# Side-chain preferences of a minibinder against an M67 family metallopeptidase

The target was an M67 family metallopeptidase from a Candidatus Bathyarchaeota archaeon.

Target sequence: MYESWDTDFIVKMSLDQVNLLIEEARRKFPIEICGGLFGIINGKEVLVKKISFLRNVLASRELFEVDPEEFLAEFIKSEREGLQHIGFFHSHPGTTEPSKIDLKFMELWPGTIWLIISSLNRNIAAYRIVNGKLRLVYIRILHV

Starting minibinder sequence: MSEETKREFLAQLRRIEKKAERLEEEAERAVEEGIDVEENEKIRTGAKRQKATVERMIELAEQQ

In silico complex, binder last:
């Protein structure tokens, strides 16, 4: 069996956060949503505390690019709140698998978590690049 | 933003900028050679935009 899991990391998210991402992805379909994830990184556990929807400057169903001024502003605001930049998210129409193009851009941001949301399938997956290889990251849903 | 956080963030951004430049150059060569032209043209333009985005982030962060 092919193994692609990153057993060193767990991403913790609330059900409300997951639903927010899925509902916004569906609302904006067919345009990809994107944004930043901020929270607490504690060893192998990453707790998502803030989801920041950022403008996709490409307005495209295949690619996303965050606005640099918006991202920096959110980065600074989150630092003041005691939160670290965890990574990014974006949506696809159908699959939660990164495209070849996504992989190239994910490799530019080593060490970050990438969430991909499927608008049509209402599904979400998390990824990380580890030693140049794509790994799935387990998402633990916190029920509050 | 603390000076340490700013320094680390800028260092990360500069590394990303260099990687994006290399990716743009690789994709450009692939397009010129006729290798997966449609896909590599998307990579080339995306890498160029990522480089510009990161350059803008560096400029803004240096002013913090």
């Amino acid at each position: 069996m092919y193994e692609s899991w990153d057993t060193d990391f767990i991403v913790k998210m609330s059900l409300d956060q997951v639903n927010l991402l899925i509902e916004e992805a569906r609302r904006k379909f067919p345009i990809e949503i994107c944004g930043g994830l901020f929270g607490i990184i504690n060893g192998k556990e990453v707790l998502v505390k803030k989801i920041s929807f950022l403008r996709n400057v490409l307005a495209s169903r295949e690619l996303f690019e965050v606005d640099p001024e918006e991202f920096l502003a959110e980065f600074i605001k989150s630092e003041r709140e005691g939160l670290q930049h965890i990574g990014f998210f974006h949506s696809h129409p159908g699959t939660t698998e990164p495209s070849k193009i996504d992989l190239k851009f994910m490799e530019l941001w080593p060490g970050t978590i990438w969430l991909i949301i499927s608008s049509l399938n209402r599904n979400i997956a998390a990824y990380r690049i580890v030693n140049g290889k794509l790994r799935l990251v387990y998402i633990r849903i916190l029920h509050v | 933003m603390s000076e340490e956080t700013k320094r680390e963030f800028l260092a990360q951004l500069r590394r990303i900028e260099k990687k994006a430049e290399r990716l743009e150059e690789e994709a450009e060569r692939a397009v010129e050679e006729g290798i997966d032209v449609e896909e590599n043209e998307k990579i080339r333009t995306g890498a160029k935009r990522q480089k510009a985005t990161v350059e803008r982030m560096i400029e803004l962060a240096e002013q913090q």

All structures described here were computed rather than measured, so every effect on binding should be read as a prediction.

## Contacts along the two binder helices

The first design substituted F to L at position 9, in the binder's first helix, and was predicted to be neutral for binding. The phenylalanine had rested against target residues F71, L72 and F75, whereas leucine reached only F75. A smaller hydrophobic side chain apparently sufficed at this patch. The starting sequence remained the working design, the best so far and the basis for the next substitutions.

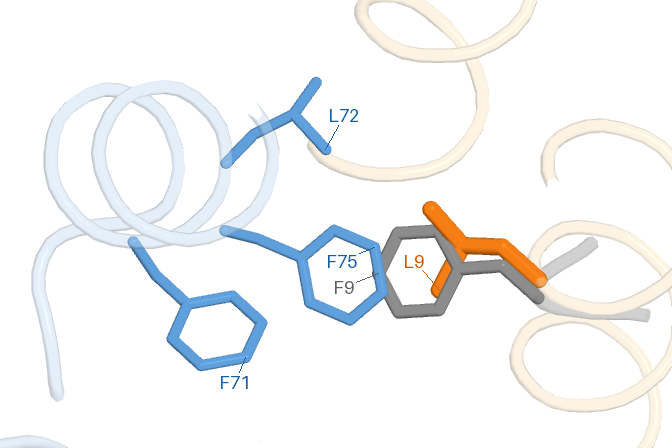
F to L at position 9 beside target F71, L72 and F75, with the old side chain in gray, the new one in orange and target residues in blue. Dashes in these pictures mark polar contacts in a single prediction; some don't hold up in repeat predictions, and the text doesn't count them.

Introduced together, Q to S at position 12, L to R at position 23 and A to Y at position 47 were a predicted setback for binding. In the first helix, S12 lost the glutamine's faint contact with target W109, and R23 exchanged packing against target K104 and F105 for a salt bridge to E107. In the second helix, Y47 lay against target K104 and L108, where alanine had only grazed F105. Binder K19 gained contacts with target E107, while binder K42 left target I101. The new polar contacts may not have repaid the loss of leucine packing, although no substitution could be blamed individually. None was kept.

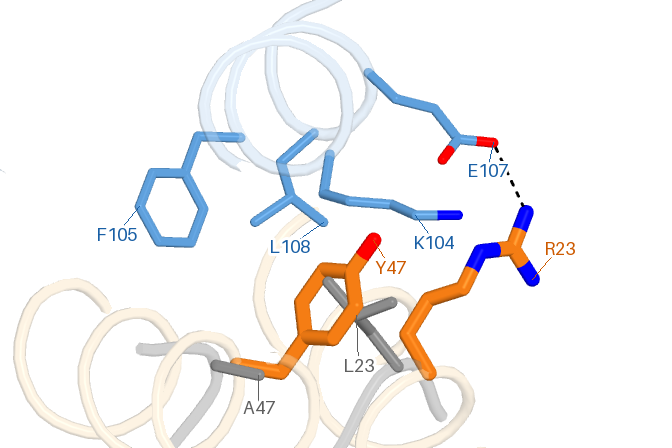
A to Y at position 47 and L to R at position 23, with target K104, F105, E107 and L108.

With Q to D at position 64, the modelled complex seemed about as tightly bound as before. This residue ended the binder chain, and both side chains touched target I76. Shortening it and adding a negative charge seemed to matter little, as might be expected at a flexible terminus. The working design kept glutamine.

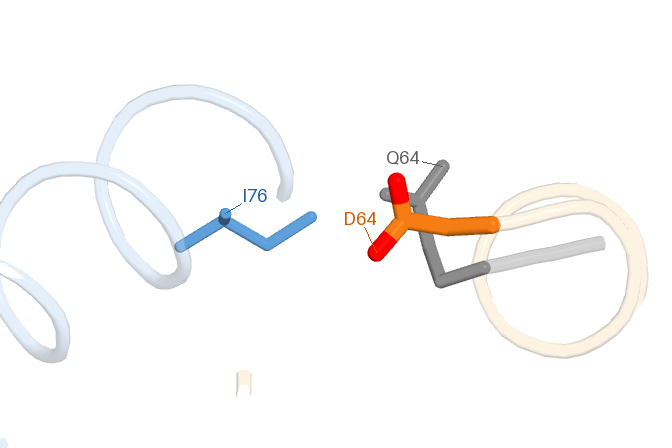
Q to D at position 64, next to target I76.

The design carrying L to K at position 60 was predicted to bind more loosely than the working design. Leucine, late in the second helix, had packed against target E69 and L72, but lysine retained only L72 and formed no salt bridge with the glutamate. Binder K19, R56 and A61 also lost contact with target L108, P68 and L72, respectively. The site appeared to suit a branched hydrophobic group better than a flexible charged one, and leucine was retained.

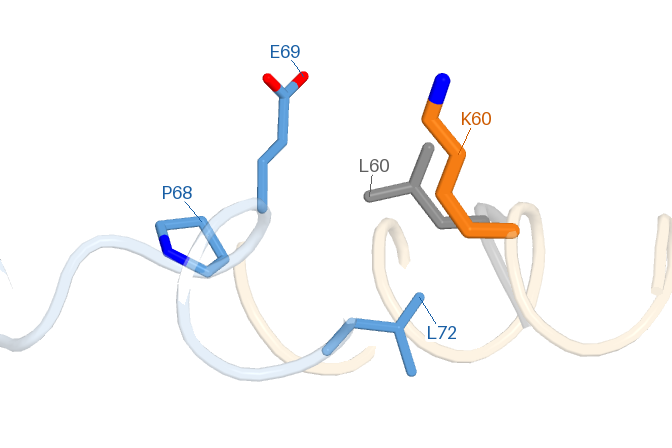
L to K at position 60, with target P68, E69 and L72.

Once M to I at position 1, F to Y at position 9 and L to A at position 23 were introduced, the predicted interaction weakened greatly. At the start of the binder, I1 held target I76 but lost the methionine's contact with F75. Y9 preserved the contacts with target F71, L72 and F75, although it brought a hydroxyl group to a nonpolar patch. A23 was too short to maintain contact with target K104 and F105. Binder K19 and A61 again came away from the target. Lost packing and a poorly accommodated hydroxyl were both plausible causes, and the whole set was discarded.

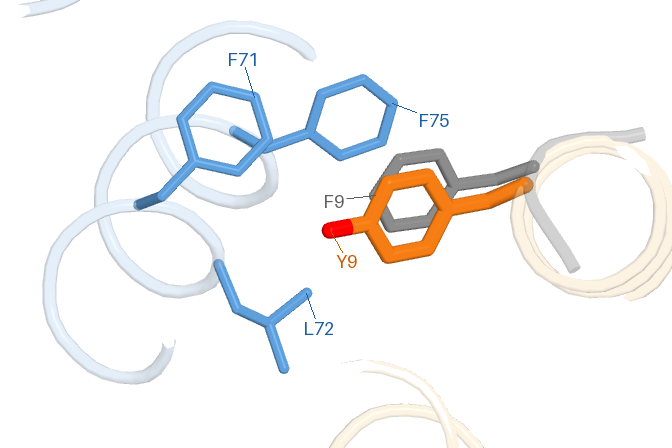
F to Y at position 9, facing target F71, L72 and F75.

## The surface around target L108 and W109

The substitution I to V at position 16 was predicted to stabilize binding. Valine, midway along the first helix, packed against target L108 and W109 just as isoleucine had. The differences lay nearby, where binder Q12 now packed against target W109 and binder K19 against target P110. Removing one methylene group may have let the helix settle closer while preserving the hydrophobic contact. V16 entered the working design.

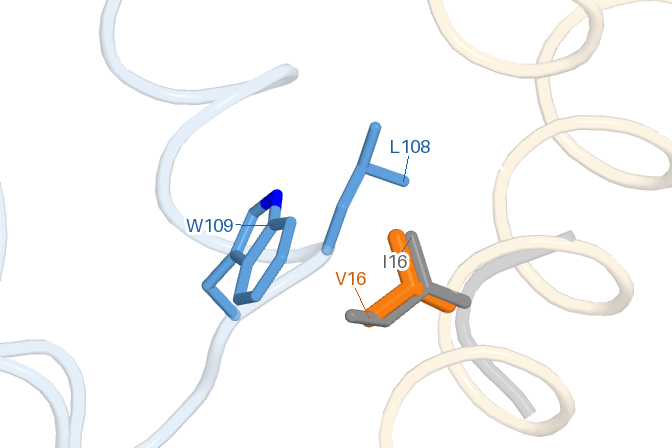
I to V at position 16, against target L108 and W109.

In this background, L to F at position 13 was a computed setback for binding. Leucine, one helical turn before V16, had touched target W109, and phenylalanine reached F71 as well. Binder T5 also gained a hydrogen bond to target E79. However, binder F9 lost target F71 and binder M1 lost target F75, suggesting that the larger ring gained its contact at the expense of existing ones. Leucine stayed.

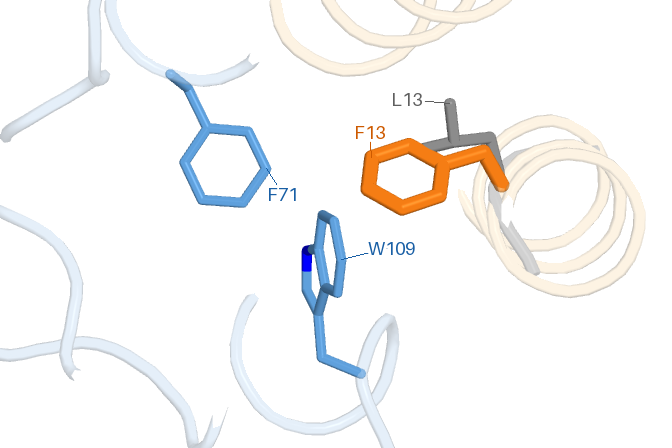
L to F at position 13, with target F71 and W109.

With Q to H at position 50, the complex appeared more tightly bound in the model. Glutamine, in the middle of the second helix, had packed only against target L108 in the working design. Histidine kept that contact, packed against target E65 and W109, and hydrogen-bonded to both. Binder T53 also came to rest against target E65, while binder A20 lost target L108. An imidazole can donate and accept hydrogen bonds from one compact, flat ring, which probably suited a site combining a carboxylate, an indole and a leucine. H50 was carried forward.

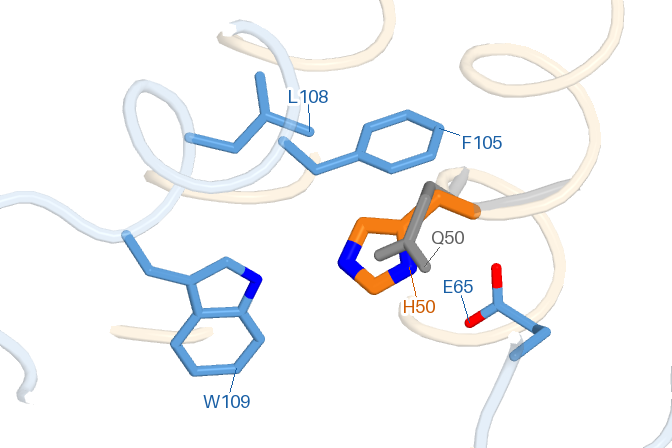
Q to H at position 50, among target E65, F105, L108 and W109.

## The central site and its flanks

A design with K to I at position 42 was predicted to be on par with the working design. This second-helix lysine had formed a salt bridge with target E62 in the starting complex, but by this stage it only packed against target I101. Isoleucine did the same, and binder H50 gained a contact with target F105. The charge therefore seemed dispensable, but the substitution was not adopted at this point.

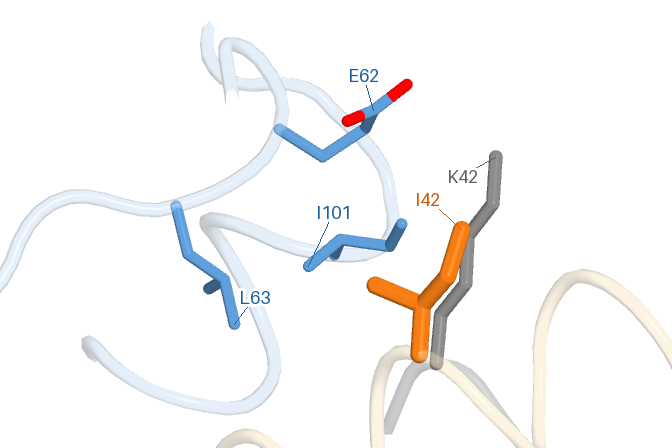
K to I at position 42, with target E62, L63 and I101.

When V to T at position 16, A to G at position 47 and H to Y at position 50 were combined, the modelled interaction weakened sharply. T16 still packed against target L108 and W109 and added a hydrogen bond to the L108 backbone. G47, like alanine, scarcely reached target F105. Y50 lay against target F105 and L108 and kept a hydrogen bond to W109, but lost all contact with E65. Binder I43 also left target K104. Loss of the link to E65 was a likely contributor, although threonine made a hydrophobic site more polar and glycine tends to destabilize helices. All three were rejected.

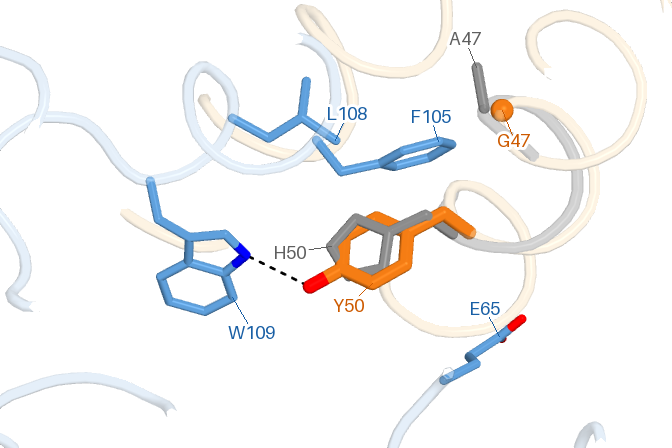
H to Y at position 50 and A to G at position 47, with target E65, F105, L108 and W109.

The substitution F to M at position 9 was neutral for predicted binding. Methionine held target L72 and F75 but not F71, and binder M1 lost its contact with target F75. As with leucine, a nonaromatic hydrophobic side chain appeared adequate here. Phenylalanine remained in the working design.

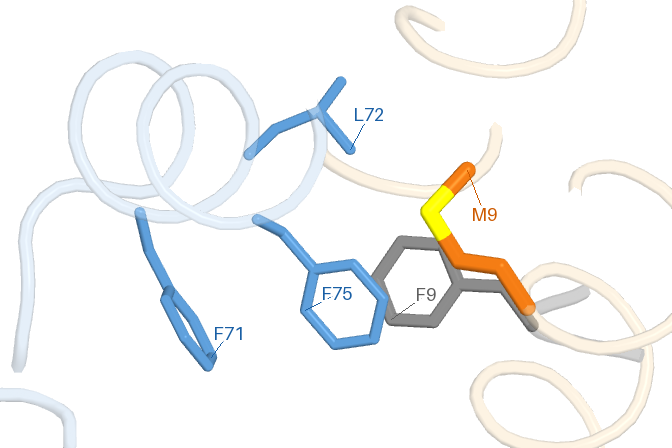
F to M at position 9, beside target F71, L72 and F75.

Taken together, S to K at position 2, K to R at position 19 and K to I at position 42 were a predicted improvement for binding. Near the binder's amino terminus, K2 formed a hydrogen bond from its backbone to target E79, which serine had only brushed. In the first helix, R19 preserved the packing against target L108 and P110 and added a hydrogen bond to the L108 backbone, an interaction well suited to a guanidinium group. I42 touched target L63 as well as I101, and binder H50 gained target F105. Because I42 alone had been neutral, the gain probably required at least one of the other substitutions, but their shares could not be separated. All three joined the working design.

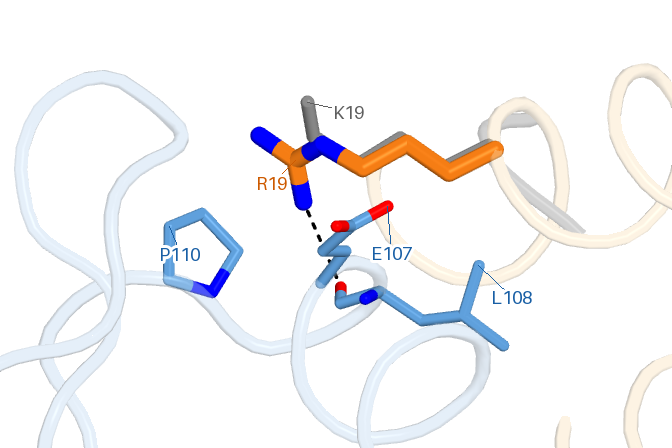
K to R at position 19, with target E107, L108 and P110.

## The interface rim and the aromatic patches

With E to R at position 39, the computed complex seemed just as tightly bound. The glutamate, early in the second helix, had formed a salt bridge with target K100. Arginine placed a like charge near that lysine but packed against both K100 and I101. The added packing may have offset the repulsion, or the charge pair may have contributed little. Glutamate was retained.

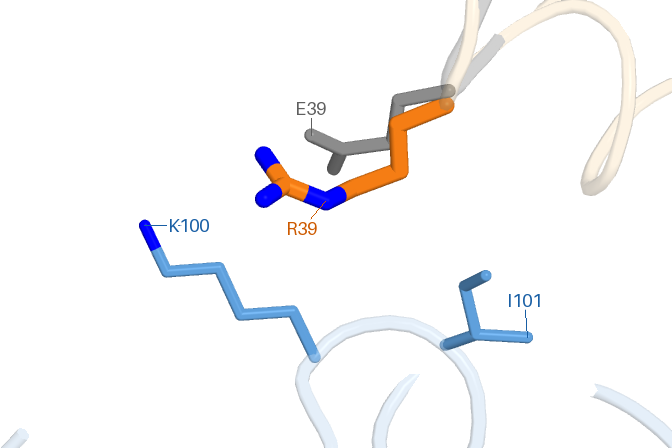
E to R at position 39, near target K100 and I101.

Tested in the updated background, F to L at position 9 was again predicted to match the working design. Phenylalanine now contacted target F71 and F75, and leucine only F75. The tolerance at this position had thus survived the changes elsewhere, and F9 was left in place.

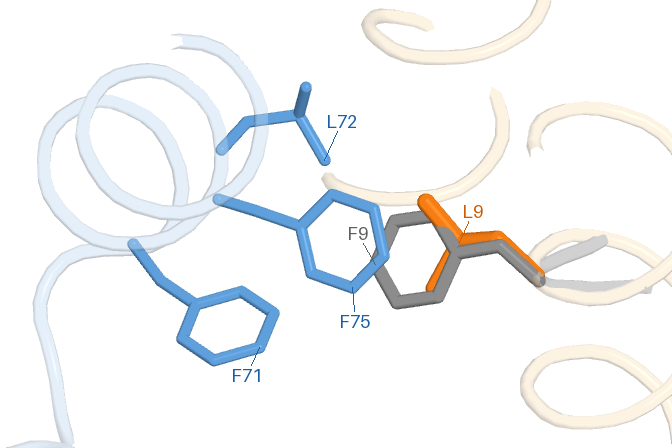
F to L at position 9, with target F71, L72 and F75.

Once K to S at position 2, V to I at position 16 and H to Q at position 50 restored three starting residues, the predicted interaction became much weaker. S2 lost the backbone hydrogen bond to target E79. I16 still touched target L108 and W109, but binder Q12 came away from W109. Q50 kept target F105 and L108 while losing E65 and W109, including both hydrogen bonds. Binder T5 and T53 also lost packing contacts. New contacts from binder A20 and A61, and a salt bridge between binder R49 and target E65, evidently did not compensate. The result agreed with the earlier individual gains from V16 and H50, and the reversions were discarded.

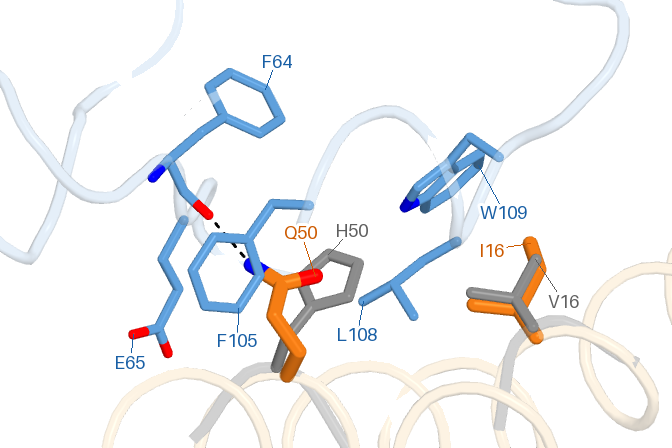
H to Q at position 50 and V to I at position 16, with target F64, E65, F105, L108 and W109.

The combination of Q to Y at position 12, L to Q at position 23 and A to S at position 61 was predicted to destabilize binding. Y12 packed against target W109, as glutamine had. Q23 kept the leucine's contacts with target K104 and L108 and added a hydrogen bond to the K104 backbone. Near the end of the second helix, S61 touched target L72 more firmly than alanine had. Binder A20 gained target L108, but binder K2 lost its hydrogen bond to target E79 and binder T5 lost target F75. The contacts at the substituted positions did not explain the outcome, though placing polar groups against leucines may have carried a cost. The set was not kept.

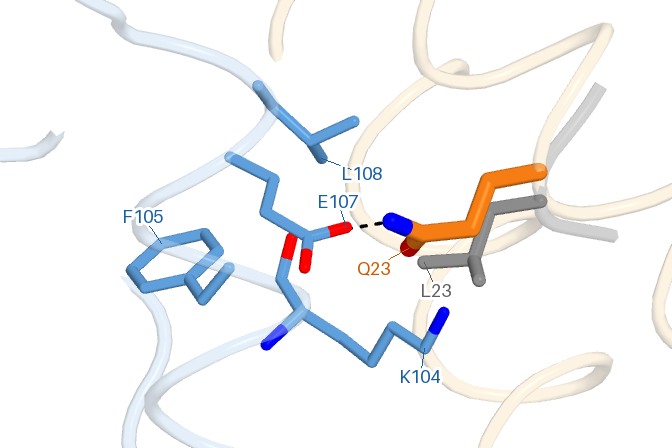
L to Q at position 23, with target K104, F105, E107 and L108.

The substitution E to L at position 39 was a neutral change for predicted binding. Leucine gave up the salt bridge to target K100 and packed against target I101 instead. Acidic, basic and hydrophobic residues had thus fared alike here, suggesting that the salt bridge was replaceable. The working design kept glutamate.

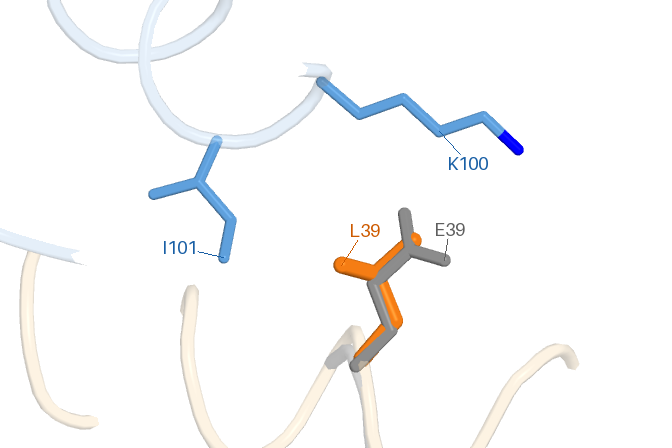
E to L at position 39, beside target K100 and I101.

## The overall interface

The best design carried S to K at position 2, I to V at position 16, K to R at position 19, K to I at position 42 and Q to H at position 50. It was predicted to bind far better than the starting sequence, and its interface was modelled with confidence.

Final minibinder sequence: MKEETKREFLAQLRRVEKRAERLEEEAERAVEEGIDVEENEIIRTGAKRHKATVERMIELAEQQ

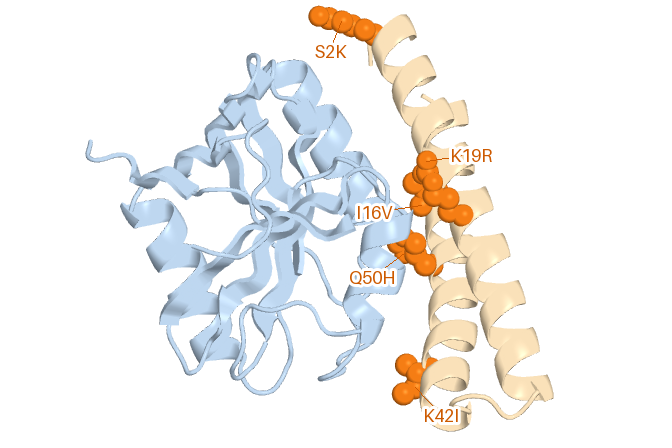
The final complex, with the target in pale blue, the binder in pale orange and side chains that differ from the start as orange spheres.

The predictions favored a close fit around target L108 and W109. The clearest preferences were for the small hydrophobic valine at binder position 16 and for histidine at position 50, where it linked target E65 and W109. Binder K2, R19 and I42 were favored as a group, contacting target E79, the L108 backbone and the L63 and I101 pair, respectively. Hydrophobic packing continued through binder L60 on target L72 and binder L23 on target K104 and L108. Every design that replaced L23 fared worse, although each also carried other substitutions. Binder R49, T53, R56 and M57 covered the target surface from L58 to F71, but were never varied.

Binder position 9 accepted phenylalanine, leucine or methionine, each in contact with target F75, while positions 39 and 64 tolerated changes of charge. The predictions argued against a bulky ring at position 13, lysine at position 60 and, less directly, polar or very small residues at position 23 and tyrosine at position 50. Additional contacts were not sufficient in themselves, and the favored binder combined compact hydrophobic packing with hydrogen bonds that left the neighboring packing largely intact.